Designing an antibody Fv against nucleoid-associated protein HMPREF0863_00316

The starting design was a 234-residue antibody Fv, set against a glycine-rich loop and an acidic, partly helical patch of the Bacillota nucleoid-associated protein HMPREF0863_00316. All structures and binding effects described here were computed, and none was tested experimentally.

Target: MNMQSLLKQAQKMQKELAKAEELLNKQTYDSTMGGGVVKVTVKGSMEIETICIDEALLEKDGKEDLEEMLKSAINDALSKAVKDKEQKMNALTGGVKMPGGF

Starting design: VH: QVQLVESGGGSVQPGRSLRLSCEASGFTFSSSIMHWVRQPPGKGLEWVSSISGKGENIAYADSVKGRFTISRDNARNSLYLQMNSLRLEDTAFYYCAKYAGPGGKSRGALAYWGQGTLVTVSS VL: QSVLTQPPSASGTPGQRVTISCSGSSSINGSTSFYWYQQLPGTAPKLLIYRDDRRASGVPDRFSGSRSGTSASLAISGLRSEDEADYYCAASDLSNILVTVFGTGTKVTVL

Co-folded model of the target and the binder:
């Protein structure tokens, strides 16, 4: 296998990984807290897409509990997104990271 | 002010069905988490099921899962419990209760209860 | 595994202080809250204490709640004949506020 053939194989892999990452950035990941009364959806790009809060939680003096539930739901959804993207990218490379920034 | 009135209790044989109703007034029913709690005569309280204000979130005790269905009709301010495949152990007073949200003085608790309706399952 | 164990009975004479324990499992943590309910004979339960130690509206100040780790306690000071009832602790957690676990119940007798 000559040097030009190895370079073309590496460039093809890099383009496939970039395309896969772009699709993963659009994937959504959900998390709930309180038995579903707080629901958060994030994208693989790490943007929050939606936050849904049950009206029963919008009463006075519930601020601290709502903040705790939101924090837990957001962190869990982001963790799911990170883990899924790592797993899927690793599956494409057989666990080998490409030189130059993947 | 807050009123919860249960109905639909009665005596039935094992394997039969009953539907309980709870009529609510004095609060915004459609934004309230509602519960069913039961108590066998002379025994302790047991949580049965709950439903969120829009009906999107539902929980059941393991002892009734697959046999009981909680539902609500927000236009009628009514909570329901459909009880299928009834067993002797389902004999109890059934209470409708309102969850007080974390922001209220009674937050996170079952602050308002109905009077209960008796379900007796016997052969 | 959330089992809340209470003594089956407690008693006192008028004016005495009675305490009721509620023992939870190691799954009880900082996001868990304890509640206390009074059930007079032939009536529905009534909320006494919420969020461990806060009295519900209209509850006399001789009822008090406390918490130590995974356990809760209800104290009734100045015991009166009208306090003769069944008392239940309960727990609810922020991870699922749709679920409530009740304690085994304590019958308080005024002698």
């Amino acid at each position: 296998m000559n040097m030009q053939s190895l370079l073309k194989q590496a460039q093809k892999m890099q383009k496939e990984l970039a395309k896969a990452e772009e699709l993963l950035n659009k994937q959504t990941y959900d998390s709930t807290m309180g038995g579903g009364v707080v629901k958060v959806t994030v994208k693989g790009s790490m943007e929050i897409e939606t936050i849904c809060i049950d009206e029963a939680l919008l009463e006075k003096d519930g601020k601290e509990d709502l903040e705790e539930m939101l924090k837990s739901a957001i962190n869990d959804a982001l963790s799911k997104a990170v883990k899924d993207k790592e797993q899927k990218m690793n599956a494409l490379t057989g666990g080998v990271k490409m030189p130059g920034g993947f | 002010q807050v009123q919860l009135v249960e109905s639909g209790g009665g005596s039935v044989q094992p394997g039969r069905s009953l539907r309980l109703s709870c009529e609510a007034s004095g609060f915004t029913f459609s934004s309230s988490i509602m519960h069913w709690v039961r108590q066998p005569p002379g025994k302790g309280l047991e949580w049965v099921s709950s439903i969120s204000g829009k009906g999107e979130n539902i929980a059941y005790a393991d002892s009734v899962k697959g046999r009981f269905t909680i539902s609500r009709d927000n236009a009628r301010n009514s909570l329901y419990l459909q009880m299928n495949s009834l067993r002797l152990e389902d004999t109890a007073f059934y209470y409708c209760a309102k969850y007080a949200g974390p922001g209220g003085k009674s937050r996170g608790a079952l602050a308002y209860w109905g009077q209960g309706t008796l379900v007796t399952v016997s052969s | 595994q959330s089992v809340l164990t209470q003594p089956p009975s407690a008693s006192g004479t008028p004016g005495q202080r009675v305490t009721i324990s509620c023992s939870g499992s190691s799954s009880i943590n900082g996001s868990t809250s304890f509640y206390w309910y009074q059930q007079l004979p032939g009536t529905a339960p009534k909320l006494l204490i919420y969020r461990d130690d806060r009295r519900a509206s209209g509850v006399p100040d001789r009822f008090s709640g406390s918490r130590s780790g995974t356990s809760a306690s209800l104290a009734i000071s100045g015991l009166r004949s009208e306090d003769e009832a069944d008392y239940y602790c309960a727990a609810s957690d922020l991870s699922n506020i749709l679920v409530t676990v009740f304690g085994t119940g304590t019958k308080v007798t005024v002698l």

Numbering is sequential along each chain. In CDR-L3, light L94, S95 and I97 made backbone hydrogen bonds to target G34. Heavy S31, I33 and P102 rested on target E55, A56 and L57, respectively, and light R51 formed a salt bridge with target D65.

Round 1. The heavy G103P + light R51W mutant looked like a step backward in predicted binding. It could not be placed reliably, so its contacts were unknown. Tryptophan cannot reproduce the salt bridge to target D65, but stiffening CDR-H3 with proline may also have mattered.

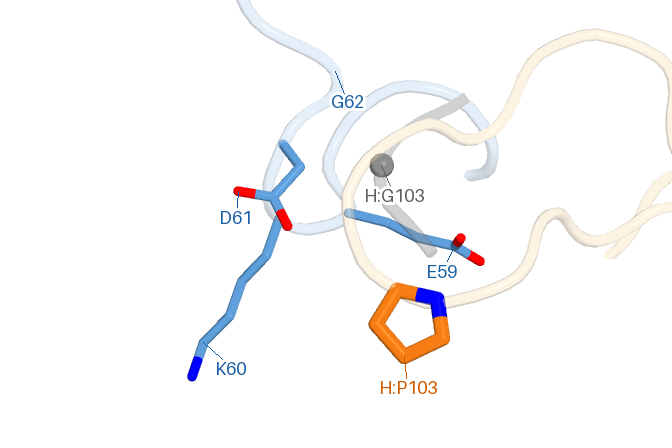
Heavy G103P, overlaid on the earlier pose near target E59 to G62, with the old residue gray, the new orange and the target blue. Throughout, dashed lines are the polar contacts of just the one model drawn; the text goes by what most predictions agree on, which may be fewer bonds.

Round 2. Binding-wise, the heavy G101W + light S95Y + light N96D variant was predicted to be improved, and it became the working design. Where glycine had only grazed the surface, heavy W101 lay across target A56, L57, E59, D61 and G62 and hydrogen-bonded to D65. Tryptophan suits such a patch, offering a broad ring and a hydrogen-bond donor. Light Y95 added packing on target M33, while light D96 still rested on target G35. Target D65 lost its bridge to light R51 but bonded to the heavy G108 backbone, and heavy R107 paired with target E68. The credit could not be divided among the mutations.

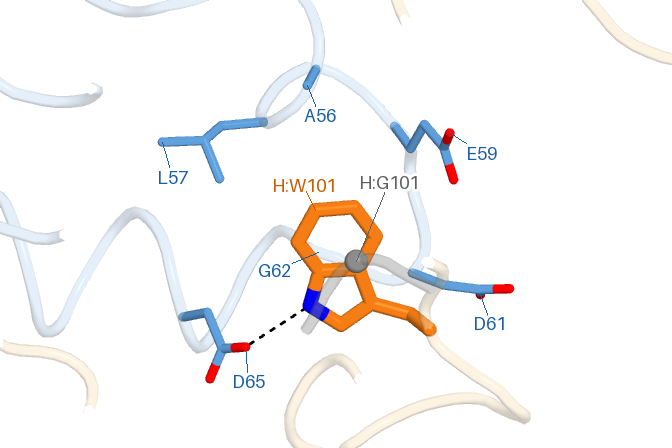
Heavy G101W near target A56, L57 and D65, with the old binder overlaid on the new pose.

Round 3. Heavy W101P + light D96N made the binder far worse in the prediction, leaving no trustworthy pose. Proline has neither tryptophan's reach nor its donor for target D65, a plausible cause.

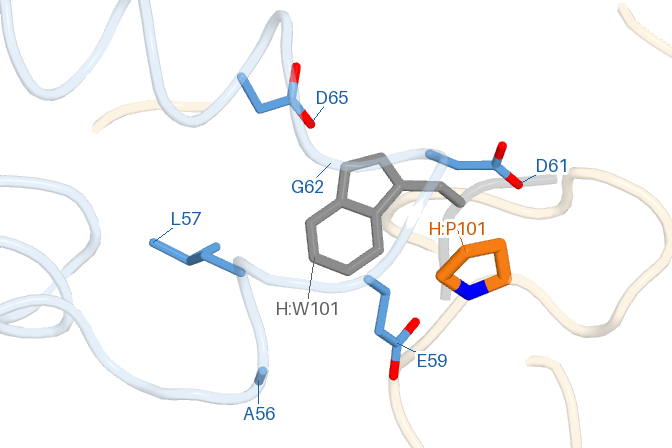
Heavy W101P near target A56, L57 and D65.

Round 4. The heavy S52T + heavy N57E change helped modeled binding and was carried forward. Threonine, one methyl larger, turned a glancing contact with target D54 into packing. Glutamate stayed against target G36 and added a salt bridge to K39, supplying a charge that asparagine lacked.

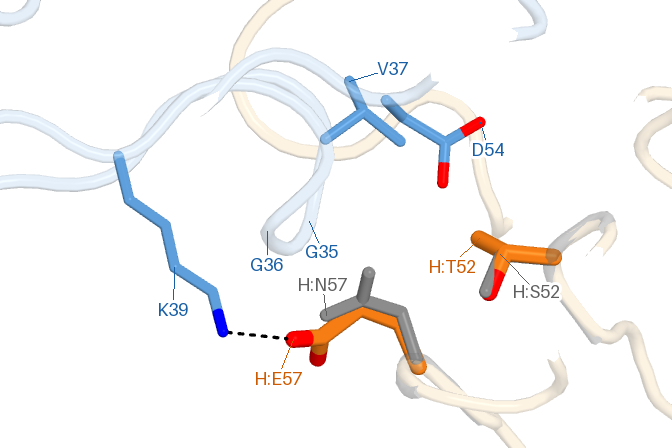
Heavy S52T + N57E near target G36, K39 and D54.

Round 5. As far as predicted binding went, light L94Y + light I97P was severely detrimental. No dependable pose emerged. Both original residues had bonded to the target G34 backbone and packed on M69. Tyrosine may have been too bulky, and proline lacks a backbone NH.

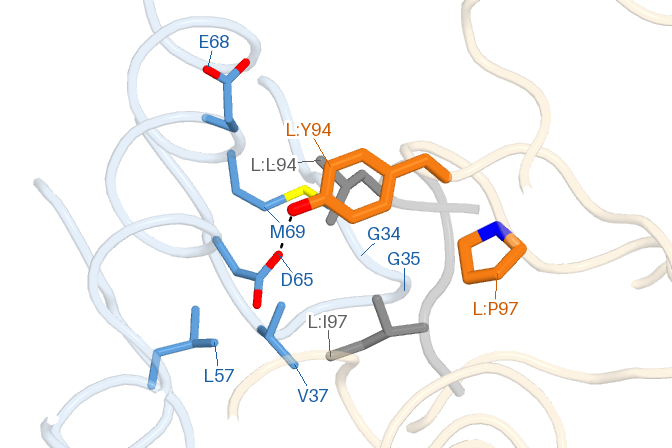
Light L94Y + I97P near target G34, V37 and M69.

Round 6. According to the structural model, heavy G104S + heavy R107K left binding about the same, and neither was kept. Serine, like glycine, only brushed target D61. Lysine preserved arginine's bridges to target D65 and E68, suggesting that positive charge was what counted.

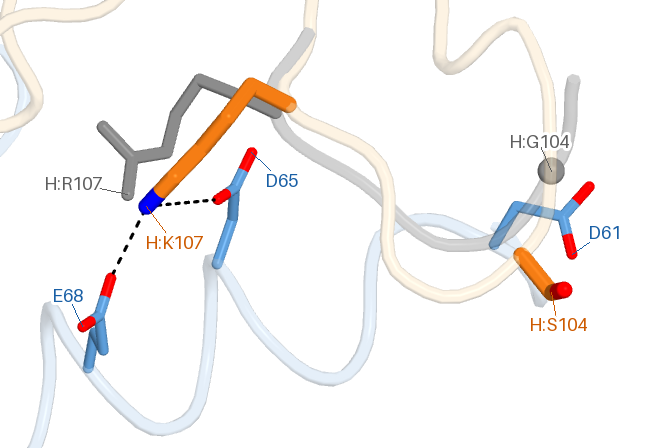
Heavy G104S + R107K near target D61, D65 and E68.

Round 7. The heavy E57V + light Y95S + light D96S mutant looked like a setback in the model. Valine lost the bridge to target K39, and light positions 96 and 98 stopped packing on target G35. Light S95 retained tyrosine's contacts, so those other losses seemed the likelier explanation.

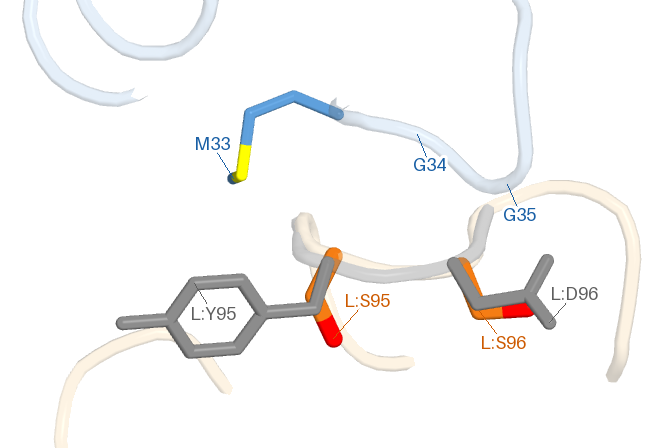
Light Y95S + D96S near target M33, G34 and G35.

Round 8. In computed binding, the heavy S106V + heavy G108F + light I97V variant was badly impaired, and its placement was uncertain. Heavy G108 had brought its backbone up to target D65, perhaps leaving no room for a phenyl ring. Shortening light I97 could also have loosened its packing on target V37.

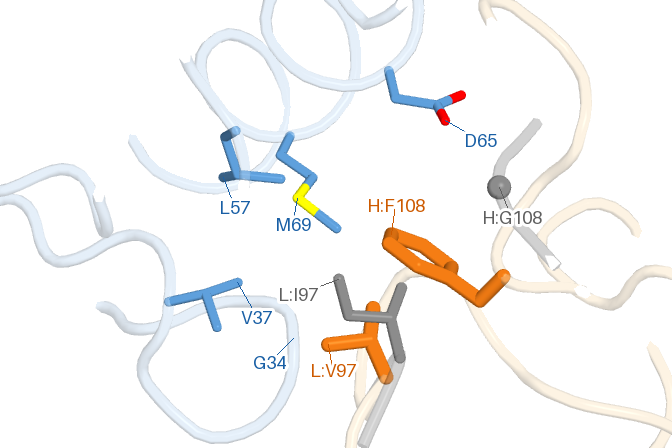
Heavy G108F + light I97V near target G34, V37, D65 and M69.

Round 9. Heavy W101P + heavy G104S + light L94I made the expected binding much worse, with no reliable pose to inspect. Heavy G104S had seemed harmless in round 6, which pointed toward the missing tryptophan or the reshaped side chain at light 94.

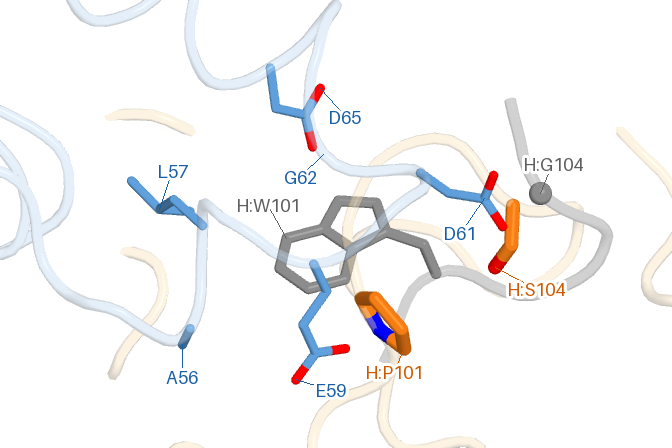
Heavy W101P + G104S near target L57, D61 and D65.

Round 10. The heavy Y99V + light I97Y change hurt predicted binding greatly, and the complex could not be modeled with confidence. Heavy Y99 had scarcely reached target D65, whereas light I97 had nestled against target G34, V37 and M69. Crowding by tyrosine was possible, though heavy Y99 may have supported its own loop.

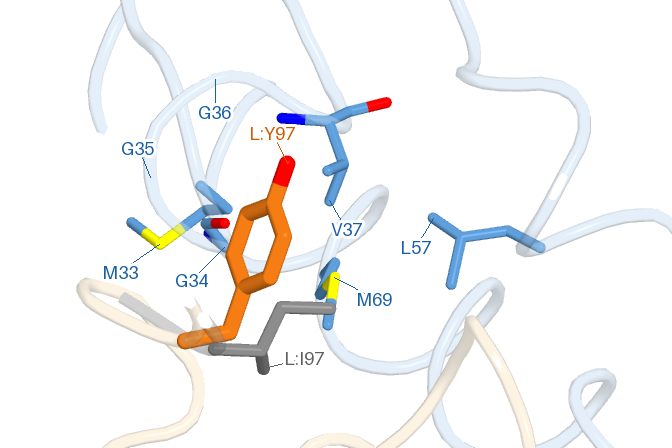
Light I97Y, overlaid on the earlier pose near target G34, V37 and M69.

Round 11. For modeled binding, heavy W101P + light Y95K + light D96N was detrimental. Both light positions kept their contacts. Proline packed only on target D61, and target D65 lost both the tryptophan hydrogen bond and its bridge to heavy R107, which implicated the heavy mutation.

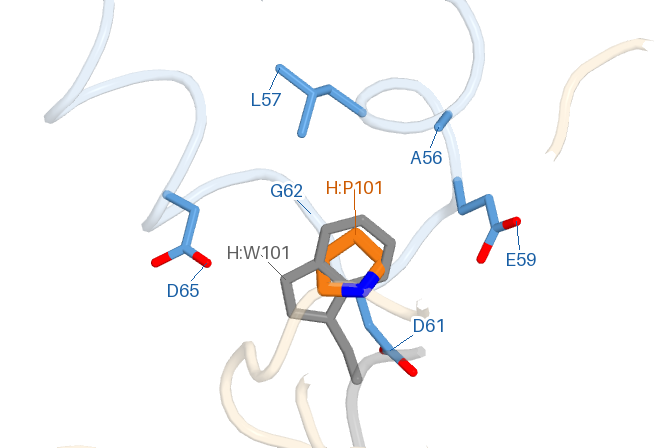
Heavy W101P near target A56, D61 and D65.

Round 12. According to the model, light D96S + light L98N decreased binding. Both positions slipped from packing on target G35 to marginal contact, and light I97 lost its backbone bond to target G34. A new hydrogen bond from heavy Y99 to target D65 apparently did not compensate.

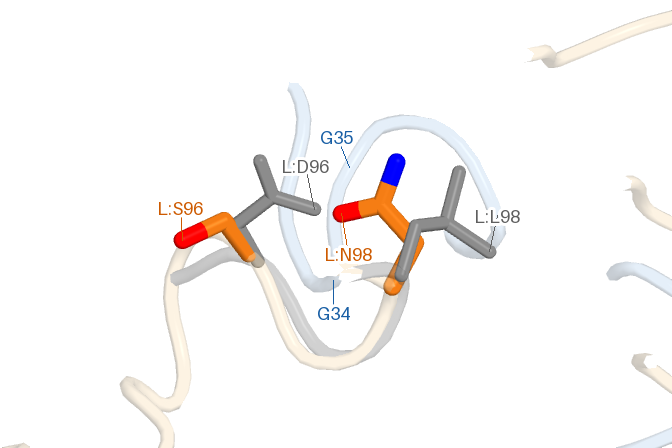
Light D96S + L98N near target G34 and G35.

Round 13. The heavy S31Y + heavy W101K mutant looked like a long step backward in the prediction and gave no credible pose. Lysine might seem suited to an acidic patch, but it lacks tryptophan's flat face. Tyrosine may also have disturbed the backbone bond between heavy 31 and target A56.

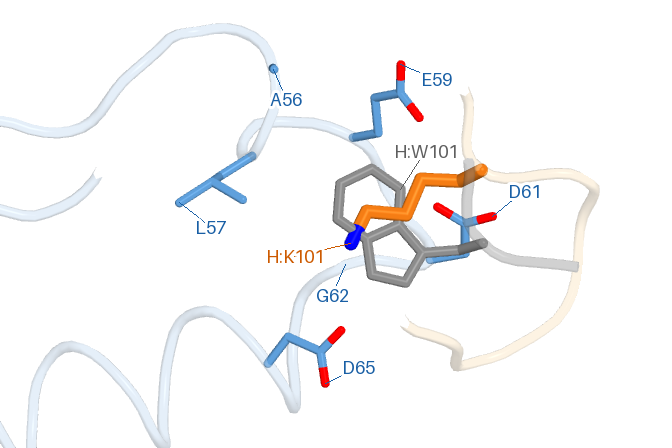
Heavy W101K near target E59, D61 and D65.

Round 14. Binding-wise, the heavy G103R + heavy A109V variant was computed to be improved, and it became the working design. Neither original residue had held steady contact with the target. Arginine now just grazed target D61, and valine still made no lasting contact, so contacts did not explain the gain. Longer-range attraction or a steadier loop might have contributed.

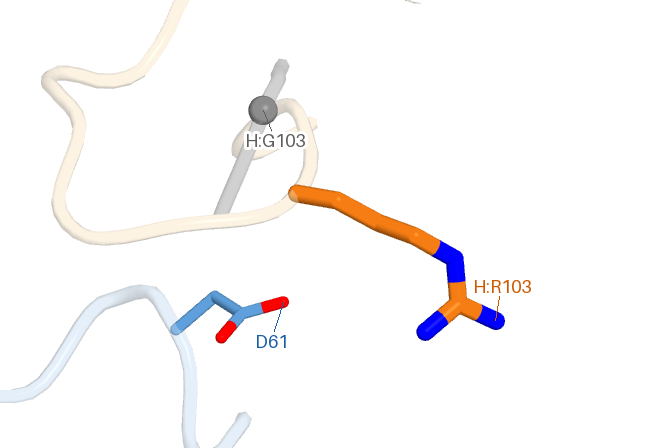
Heavy G103R near target D61.

Round 15. Heavy R103K + light R51Y made little difference to predicted binding and was not adopted. Lysine skimmed target D61 as arginine had. Tyrosine gave up the bridge that light R51 had by then formed with target E64, suggesting it was dispensable.

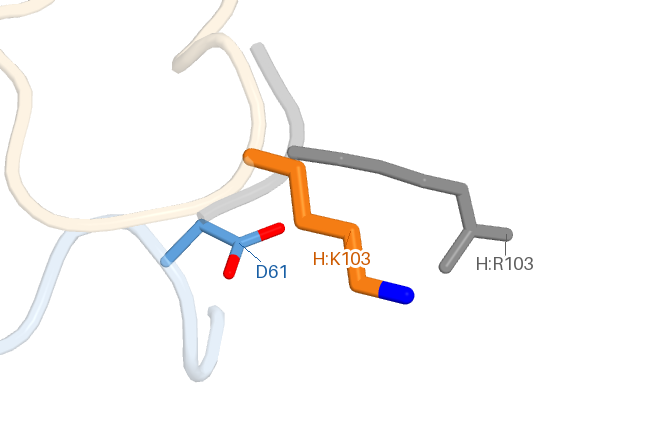
Heavy R103K near target D61.

Round 16. The heavy W101P + light L94I change hurt modeled binding severely. Proline packed on target E59, D61 and G62 but no longer on A56 or L57. Target D65 lost its tryptophan bond, its packing with light 94 and its bridge to heavy R107, while gaining a bond to heavy Y99. Both mutations may have loosened the hold on that aspartate.

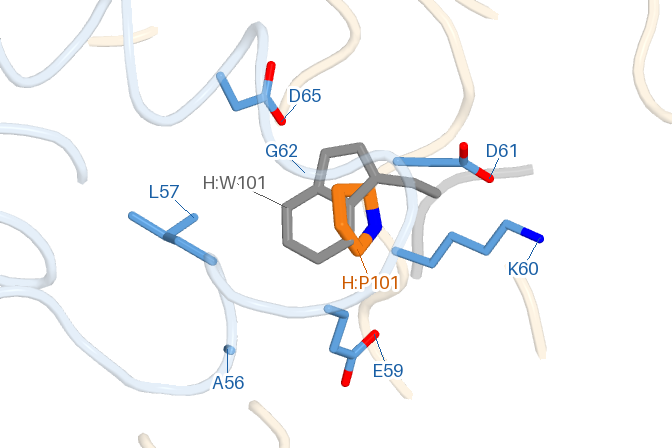
Heavy W101P near target L57, E59 and D65.

The best design came from round 14, carrying heavy S52T + N57E + G101W + G103R + A109V and light S95Y + N96D. It was predicted to be far better than the start, with moderate confidence in its interface.

Final design: VH: QVQLVESGGGSVQPGRSLRLSCEASGFTFSSSIMHWVRQPPGKGLEWVSSITGKGEEIAYADSVKGRFTISRDNARNSLYLQMNSLRLEDTAFYYCAKYAWPRGKSRGVLAYWGQGTLVTVSS VL: QSVLTQPPSASGTPGQRVTISCSGSSSINGSTSFYWYQQLPGTAPKLLIYRDDRRASGVPDRFSGSRSGTSASLAISGLRSEDEADYYCAASDLYDILVTVFGTGTKVTVL

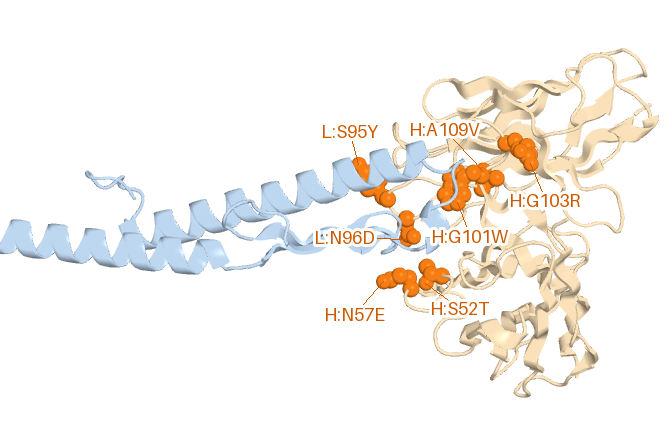
The final complex, with the target pale blue, the binder pale orange and the mutated side chains as orange spheres.

The predictions favored a binder that held two sites. On the acidic patch, they favored broad packing and a hydrogen bond from tryptophan at heavy 101, arginine or lysine at heavy 107 for target D65 and E68, and probably glycine at heavy 108. On the glycine-rich loop, they favored backbone bonds from light L94, Y95 and I97, with aliphatic packing at light 94, 97 and 98 and aspartate at light 96. Nearby, glutamate at heavy 57 complemented target K39, and threonine at heavy 52 fitted against target D54.

The changes to avoid were proline or lysine at heavy 101, bulk at heavy 108, serine at light 96, and reshaping light 94 or 97. Because mutations always came in groups, each single-position preference remained an inference.